# A helical minibinder on a DinB-like domain

The binder covers a patch on a DinB-like domain-containing protein from the Parcubacteria group, where an exposed loop runs into the start of a helix. The loop mixes charged and hydrophobic side chains with accessible backbone, and an asparagine-rich stretch lies alongside it.

Target sequence: MDNDKQIRKYLLWILDGGDAHMNFDSILKDFPMNQINVVFPGSTYSFWGALEHVRRTQEDIIDFIENPKYKERKWPEDYWPRKEILASASDWNKTIKKYKQDLEILKKIITNPQTNLYEKIPHGSGQTVFREILLIVDHTSYQLGELATMRRVFGHWDITHE

Starting binder, 76 residues: GESEFDKIIKRIVYLIEERLPKVLPDGSADGKEIKRFIDSFLAQVLNEEDPEEKLEKAKALLNYLENVIEEAAKQQ

Binder helix 2 follows the target loop from K83 to L86, while helix 3 reaches target L86 and S88, the neighbouring N34, N37 and V38, and F154. All structures and binding effects here are inferred by computation, not observed. Each trial mutates the current lead, which is initially the starting binder.

## Along the target loop

Trial 1 makes R36W and F37E in helix 2. Binder R36 forms a salt bridge with target E84 near the like-charged K83, and F37 rests against both. Basically, the pair pushes predicted binding downward. Neither new side chain keeps a steady contact, and binder S40 loses its hydrogen bond to the target E84 backbone. Removing a salt bridge while placing a carboxylate near E84 probably loosens this edge.

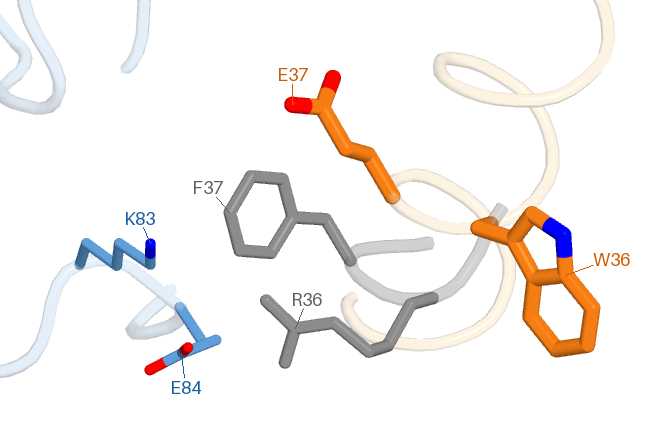
R36W and F37E beside target K83 and E84, with old side chains gray, new ones orange and target residues blue. Throughout, dashed lines are the polar contacts of just the one model drawn; only those that persist from model to model count as bonds in the text.

Trial 2 combines R36T with F41I, replacing the same arginine and a ring that lies across target E84, I85 and L86. Bottom line: much poorer predicted binding. The binder cannot be placed reliably. Both replacements are shorter and β-branched, so lost reach or a less stable helix could be responsible.

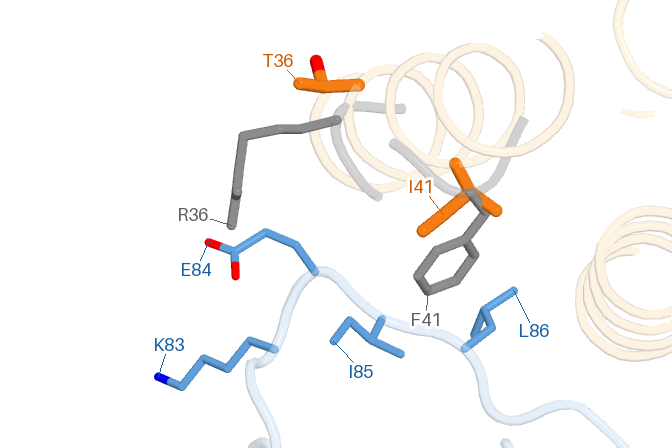
F41I and R36T near target K83, E84, I85 and L86.

Trial 3 puts K57R and A60L into helix 3, where K57 grazes target L86 and S88 and A60 sits against L86. The computed verdict is a large loss. No convincing complex emerges. Leucine may need more room than alanine leaves, though this trial cannot separate the mutations.

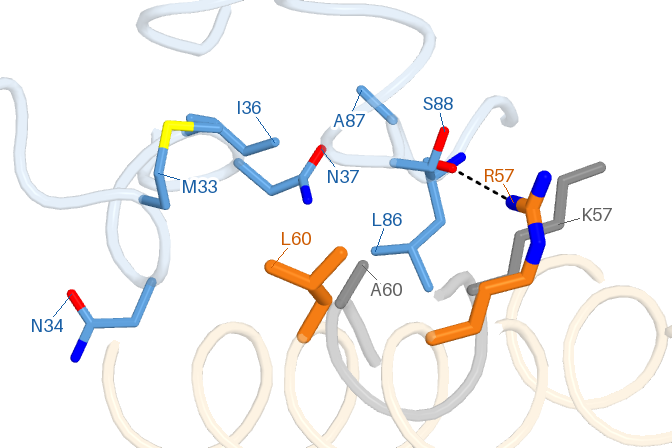
A60L and K57R near target N37, L86 and S88.

## The face of helix 3

Trial 4 tries Y64H and E71W. Binder Y64 leans on target N37, and E71 on target F154. Carrying both, the binder is expected to attach far less firmly. Histidine still meets N37 and adds a hydrogen bond to its backbone, while tryptophan finds no lasting partner. The added bond apparently cannot offset whatever the two substitutions cost.

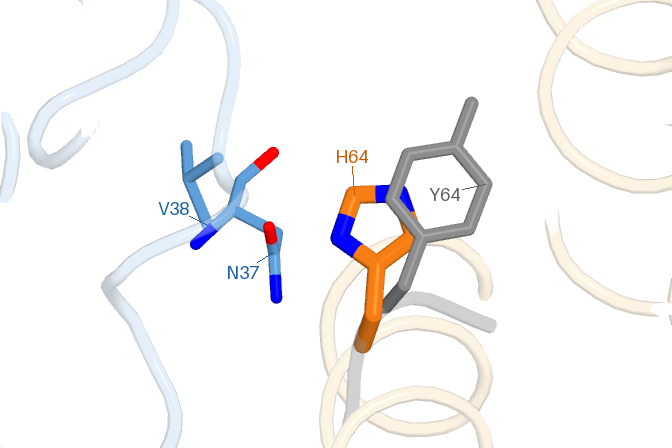
Y64H beside target N37 and V38.

Trial 5 pairs Q44R with N63D. Binder Q44 hydrogen-bonds to the backbone of target E84 and L86, and N63 touches target N34. Basically, these mutations push modelled binding sharply downward, leaving the binder's position uncertain. Glutamine's amide both donates and accepts hydrogen bonds, whereas arginine's side chain only donates, which might break the match to the loop.

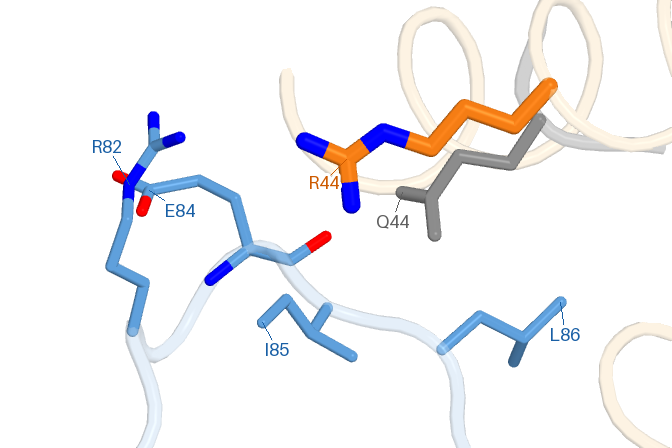
Q44R, overlaid on the earlier pose, near target E84, I85 and L86.

Trial 6 introduces E56F and Y64T. Binder E56 only brushes target S88 and A89, while Y64 lies against target N37. The bottom line is far poorer computed binding, with no dependable docking. Losing the tyrosine's broad surface and adding bulk at position 56 are both plausible causes.

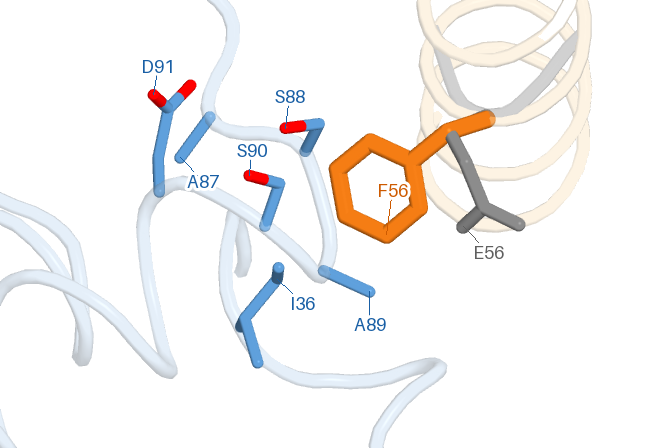
E56F, overlaid on the earlier pose, near target S88, A89 and S90.

Trial 7 makes A60L alone, enlarging the methyl group that meets target L86. Predicted verdict: a large loss. Again the binder finds no settled position, and this time leucine alone is sufficient. A small residue here probably lets helix 3 approach the loop closely.

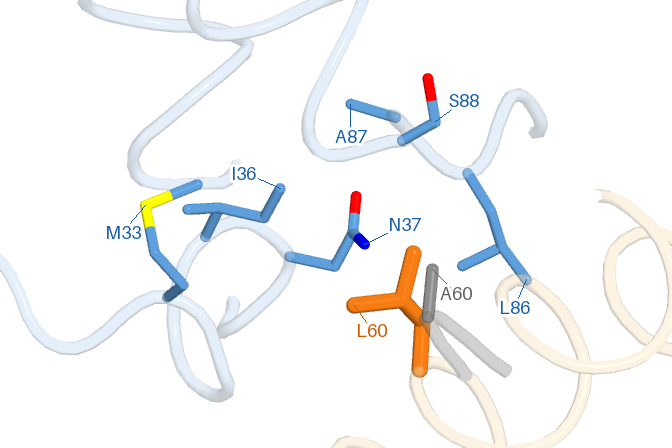
A60L among target I36, N37, L86 and A87.

Trial 8 is E56Q, neutralizing the glutamate that skims target S88 and A89. With this mutation, the binder is predicted to hold less firmly. Glutamine makes only glancing contact with target S88 through S90, and binder N67 comes away from target V38. A negative charge may suit this spot because the start of a target helix exposes backbone NH groups.

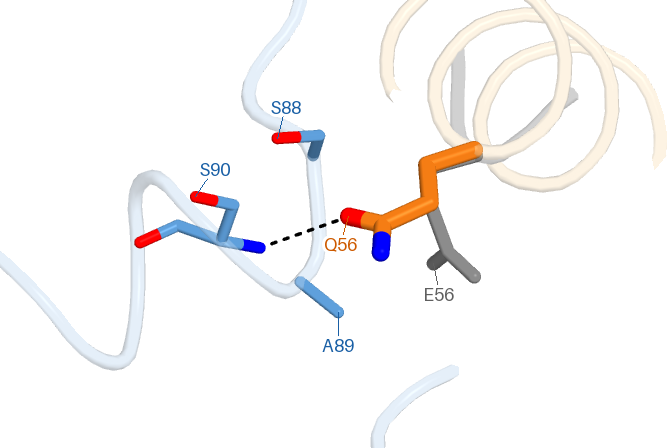
E56Q beside target S88, A89 and S90.

## Across helices 2 and 3

Trial 9 brings together F41T and Q44R, changing the ring over target E84 through L86 and the amide bonded to that backbone. In essence, predicted binding falls steeply. There is no trustworthy arrangement to inspect, but the pair presumably removes hydrophobic cover and backbone recognition together.

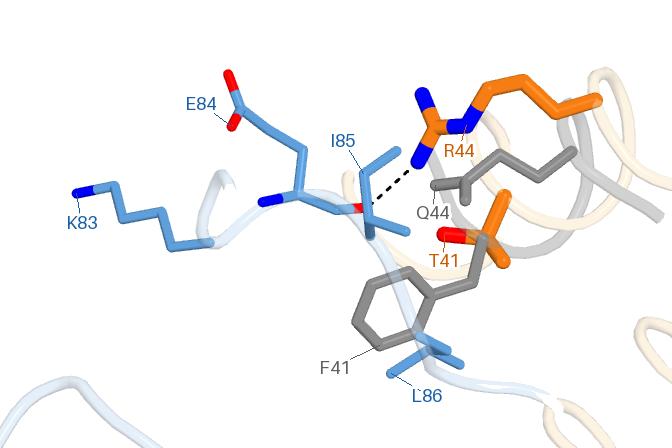
F41T and Q44R along target K83 through L86.

Trial 10 makes E56V and N67I. Binder E56 sits at the fringe of target S88 and A89, and N67 contacts target V38. Bottom line on these two: much weaker modelled binding. The complex is poorly defined, perhaps because branched hydrocarbons cannot satisfy the polar groups nearby.

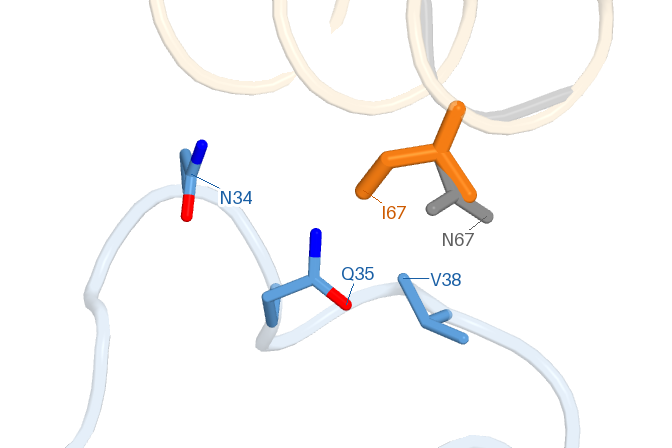
N67I, overlaid on the earlier pose, near target N34, Q35 and V38.

Trial 11 combines V13I, at a helix 1 position with no regular target contact, and N63D, whose asparagine touches target N34. The computed verdict is a gain, and this becomes the current lead. I13 stays off the target, D63 still meets N34, and binder R36 loses its salt bridge to target E84, so the contacts do not explain the improvement. Tolerance of N63D here does suggest that Q44R was the trouble in trial 5.

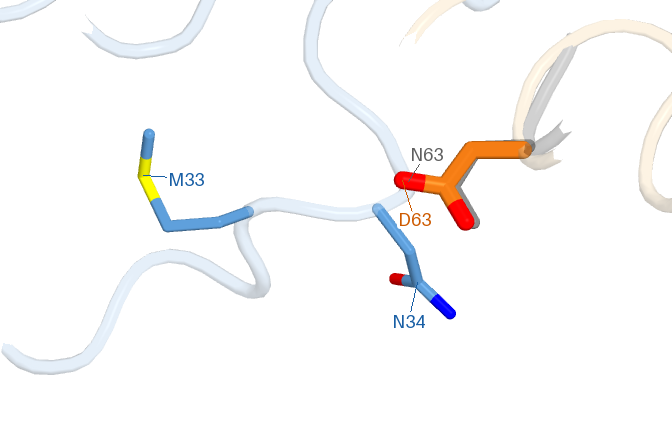
N63D beside target M33 and N34.

Trial 12 adds V45I, A60F and E71K. In the current lead, V45 just reaches target L86, A60 nestles against it, and E71 has no stable partner. Carrying all three, the binder is expected to attach much less firmly. No clear binding mode appears. Crowding by phenylalanine would fit the A60L result, although the other mutations may contribute.

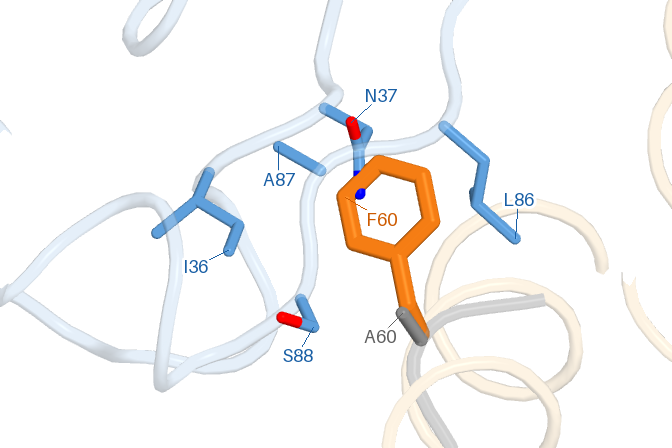
A60F, overlaid on the earlier pose, near target N37, L86 and A87.

Trial 13 tries F37W and E56D. Binder F37 covers target K83 and E84, and E56 now hydrogen-bonds to the backbone of target S90. Basically, the pair drives predicted binding far downward. Tryptophan keeps the old contacts and extends to target V39 and T44, but aspartate loses the S90 bond and scarcely reaches S88. The shorter acid may fall short, or the larger ring may shift the fit.

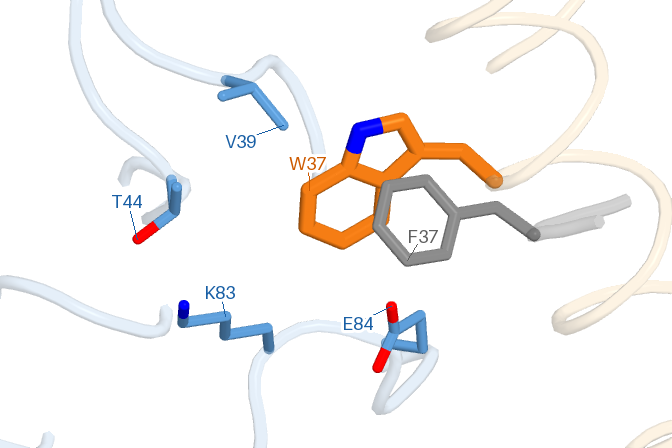
F37W among target V39, T44, K83 and E84.

Trial 14 makes Q44F and E56Q, at side chains that bond to target backbone, the first at E84 and L86 and the second at S90. The predicted bottom line is much poorer binding. The binder's placement is unresolved. Phenylalanine cannot reproduce the amide's hydrogen bonds, which probably compounds the cost seen earlier with E56Q alone.

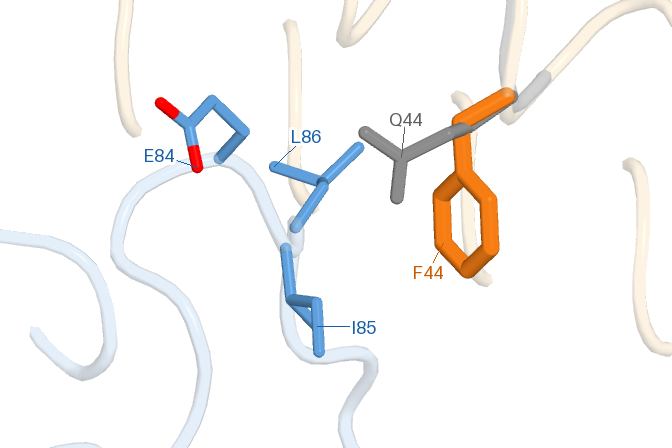
Q44F, overlaid on the earlier pose, beside target E84, I85 and L86.

Trial 15 introduces F41E, V45P and E71Q. Binder F41 presses on target E84 and L86, V45 lightly touches L86, and E71 remains unengaged. Modelled verdict: a heavy loss, without a credible bound arrangement. A carboxylate should suit neither E84 nor L86, and proline probably disrupts helix 2.

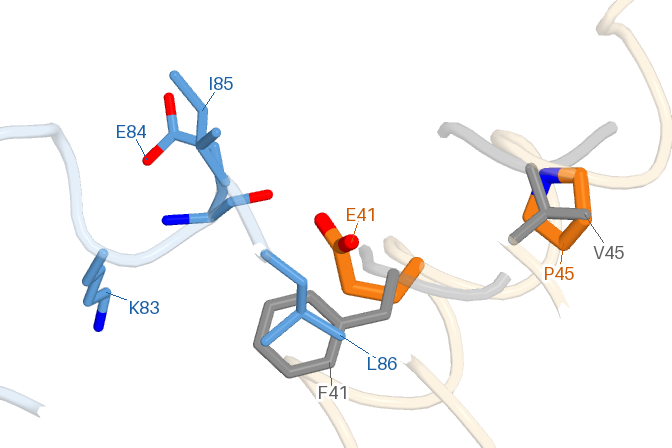
F41E and V45P along target K83 through L86.

Trial 16 combines K10A, Q44R and L61V. Binder K10 has no consistent target contact, Q44 holds the loop backbone, and L61 grazes target L86. So altered, the binder is predicted to attach far less firmly, and it has no well-defined seat. Every variant containing Q44R behaves this way, which implicates that mutation without isolating it.

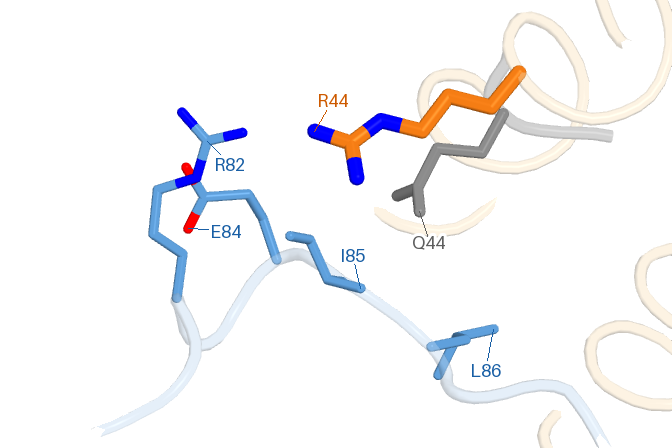
Q44R near target R82, E84, I85 and L86.

## The loop and the interface margins

Trial 17 is K59Q, at a helix 3 lysine with no persistent target contact. Basically, it pushes computed binding upward, and it joins V13I and N63D in the current lead. Glutamine does not engage the target either, so the contacts offer no explanation. An indirect effect of removing positive charge is possible.

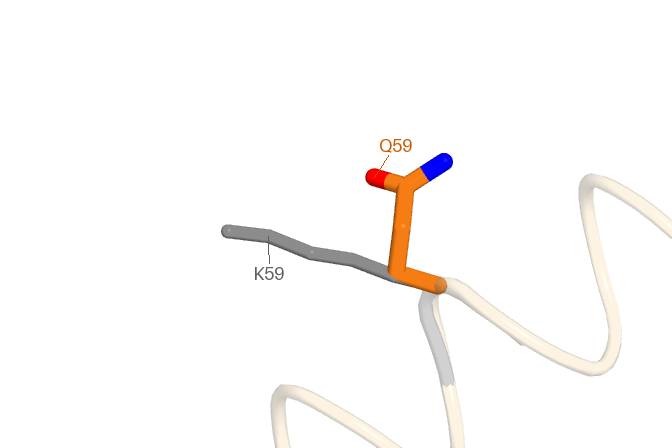
K59Q, with no target residue close enough to draw.

Trial 18 pairs F41H with E53L. Binder F41 lies on target E84 and L86, while E53 hydrogen-bonds to target S88 near the like-charged D91. Bottom line on this pair: far poorer predicted binding. Histidine keeps L86 and bonds to the E84 backbone, but leucine makes no steady contact and binder Q44 loses its backbone bonds. Binder F37 leaves target K83 and, along with Y64, picks up L86. The loop seems to settle into a less favorable fit.

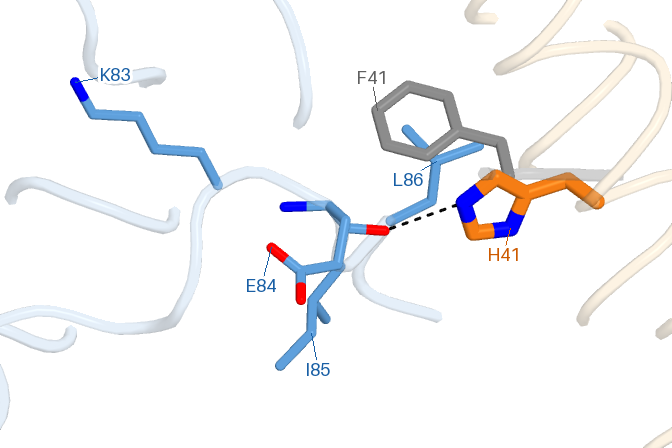
F41H beside target K83, E84, I85 and L86.

Trial 19 makes F37I, K57R and K74A. Binder F37 rests on target K83 and E84, K57 skims target L86 and S88, and K74 has no regular partner. The predicted verdict is a gain, and all three enter the current lead. Isoleucine preserves the ring's contacts, binder R36 now lies against E84, and A74 stays unengaged. R57 hydrogen-bonds to the L86 backbone, lies along S88 and forms a salt bridge with target D91. Its long reach and guanidinium group offer a plausible explanation, though the three mutations are not tested separately.

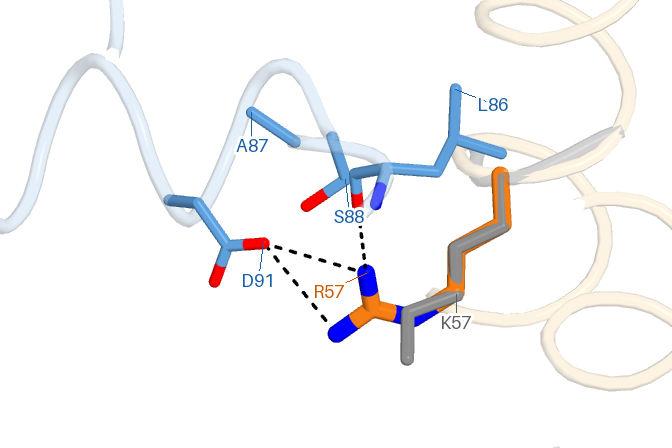
R57, from K57R, beside target L86, A87, S88 and D91.

## The whole interface

The best design overall carries V13I, F37I, K57R, K59Q, N63D and K74A. It is predicted to bind far better than the start, and its interface is modelled with confidence.

Final binder: GESEFDKIIKRIIYLIEERLPKVLPDGSADGKEIKRIIDSFLAQVLNEEDPEEKLERAQALLDYLENVIEEAAAQQ

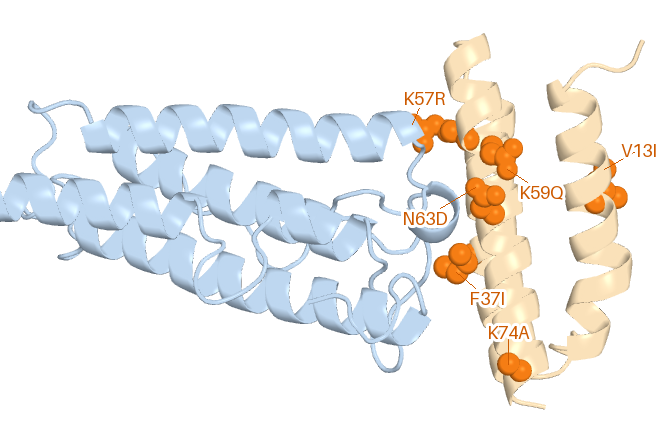
The final complex, with the target pale blue, the binder pale orange and side chains that differ from the start as orange spheres.

The predictions favor a binder that surrounds target L86 with a close hydrophobic fit and hydrogen-bonds to the backbone around it. On the binder, that means phenylalanine at 41, a small alanine at 60, and the polar S40 and Q44 facing the loop. Position 37 appears to want a moderately sized hydrophobe, which need not be aromatic.

At the ends of the loop, the favored design supplies complementary charges: binder E33 for target K83, R36 for target E84, and R57 for target D91. Binder glutamates 53 and 56 bond to target S88 and S90, while binder D63, Y64 and N67 cover the adjoining stretch from target N34 to V38.

The predictions argue most directly against enlarging binder A60 or neutralizing E56. Combined mutations also warn against replacing F41, Q44 or Y64, placing acids at 37 or 41, and putting proline in helix 2. A new contact appears worthwhile only when the existing hold on the target backbone survives.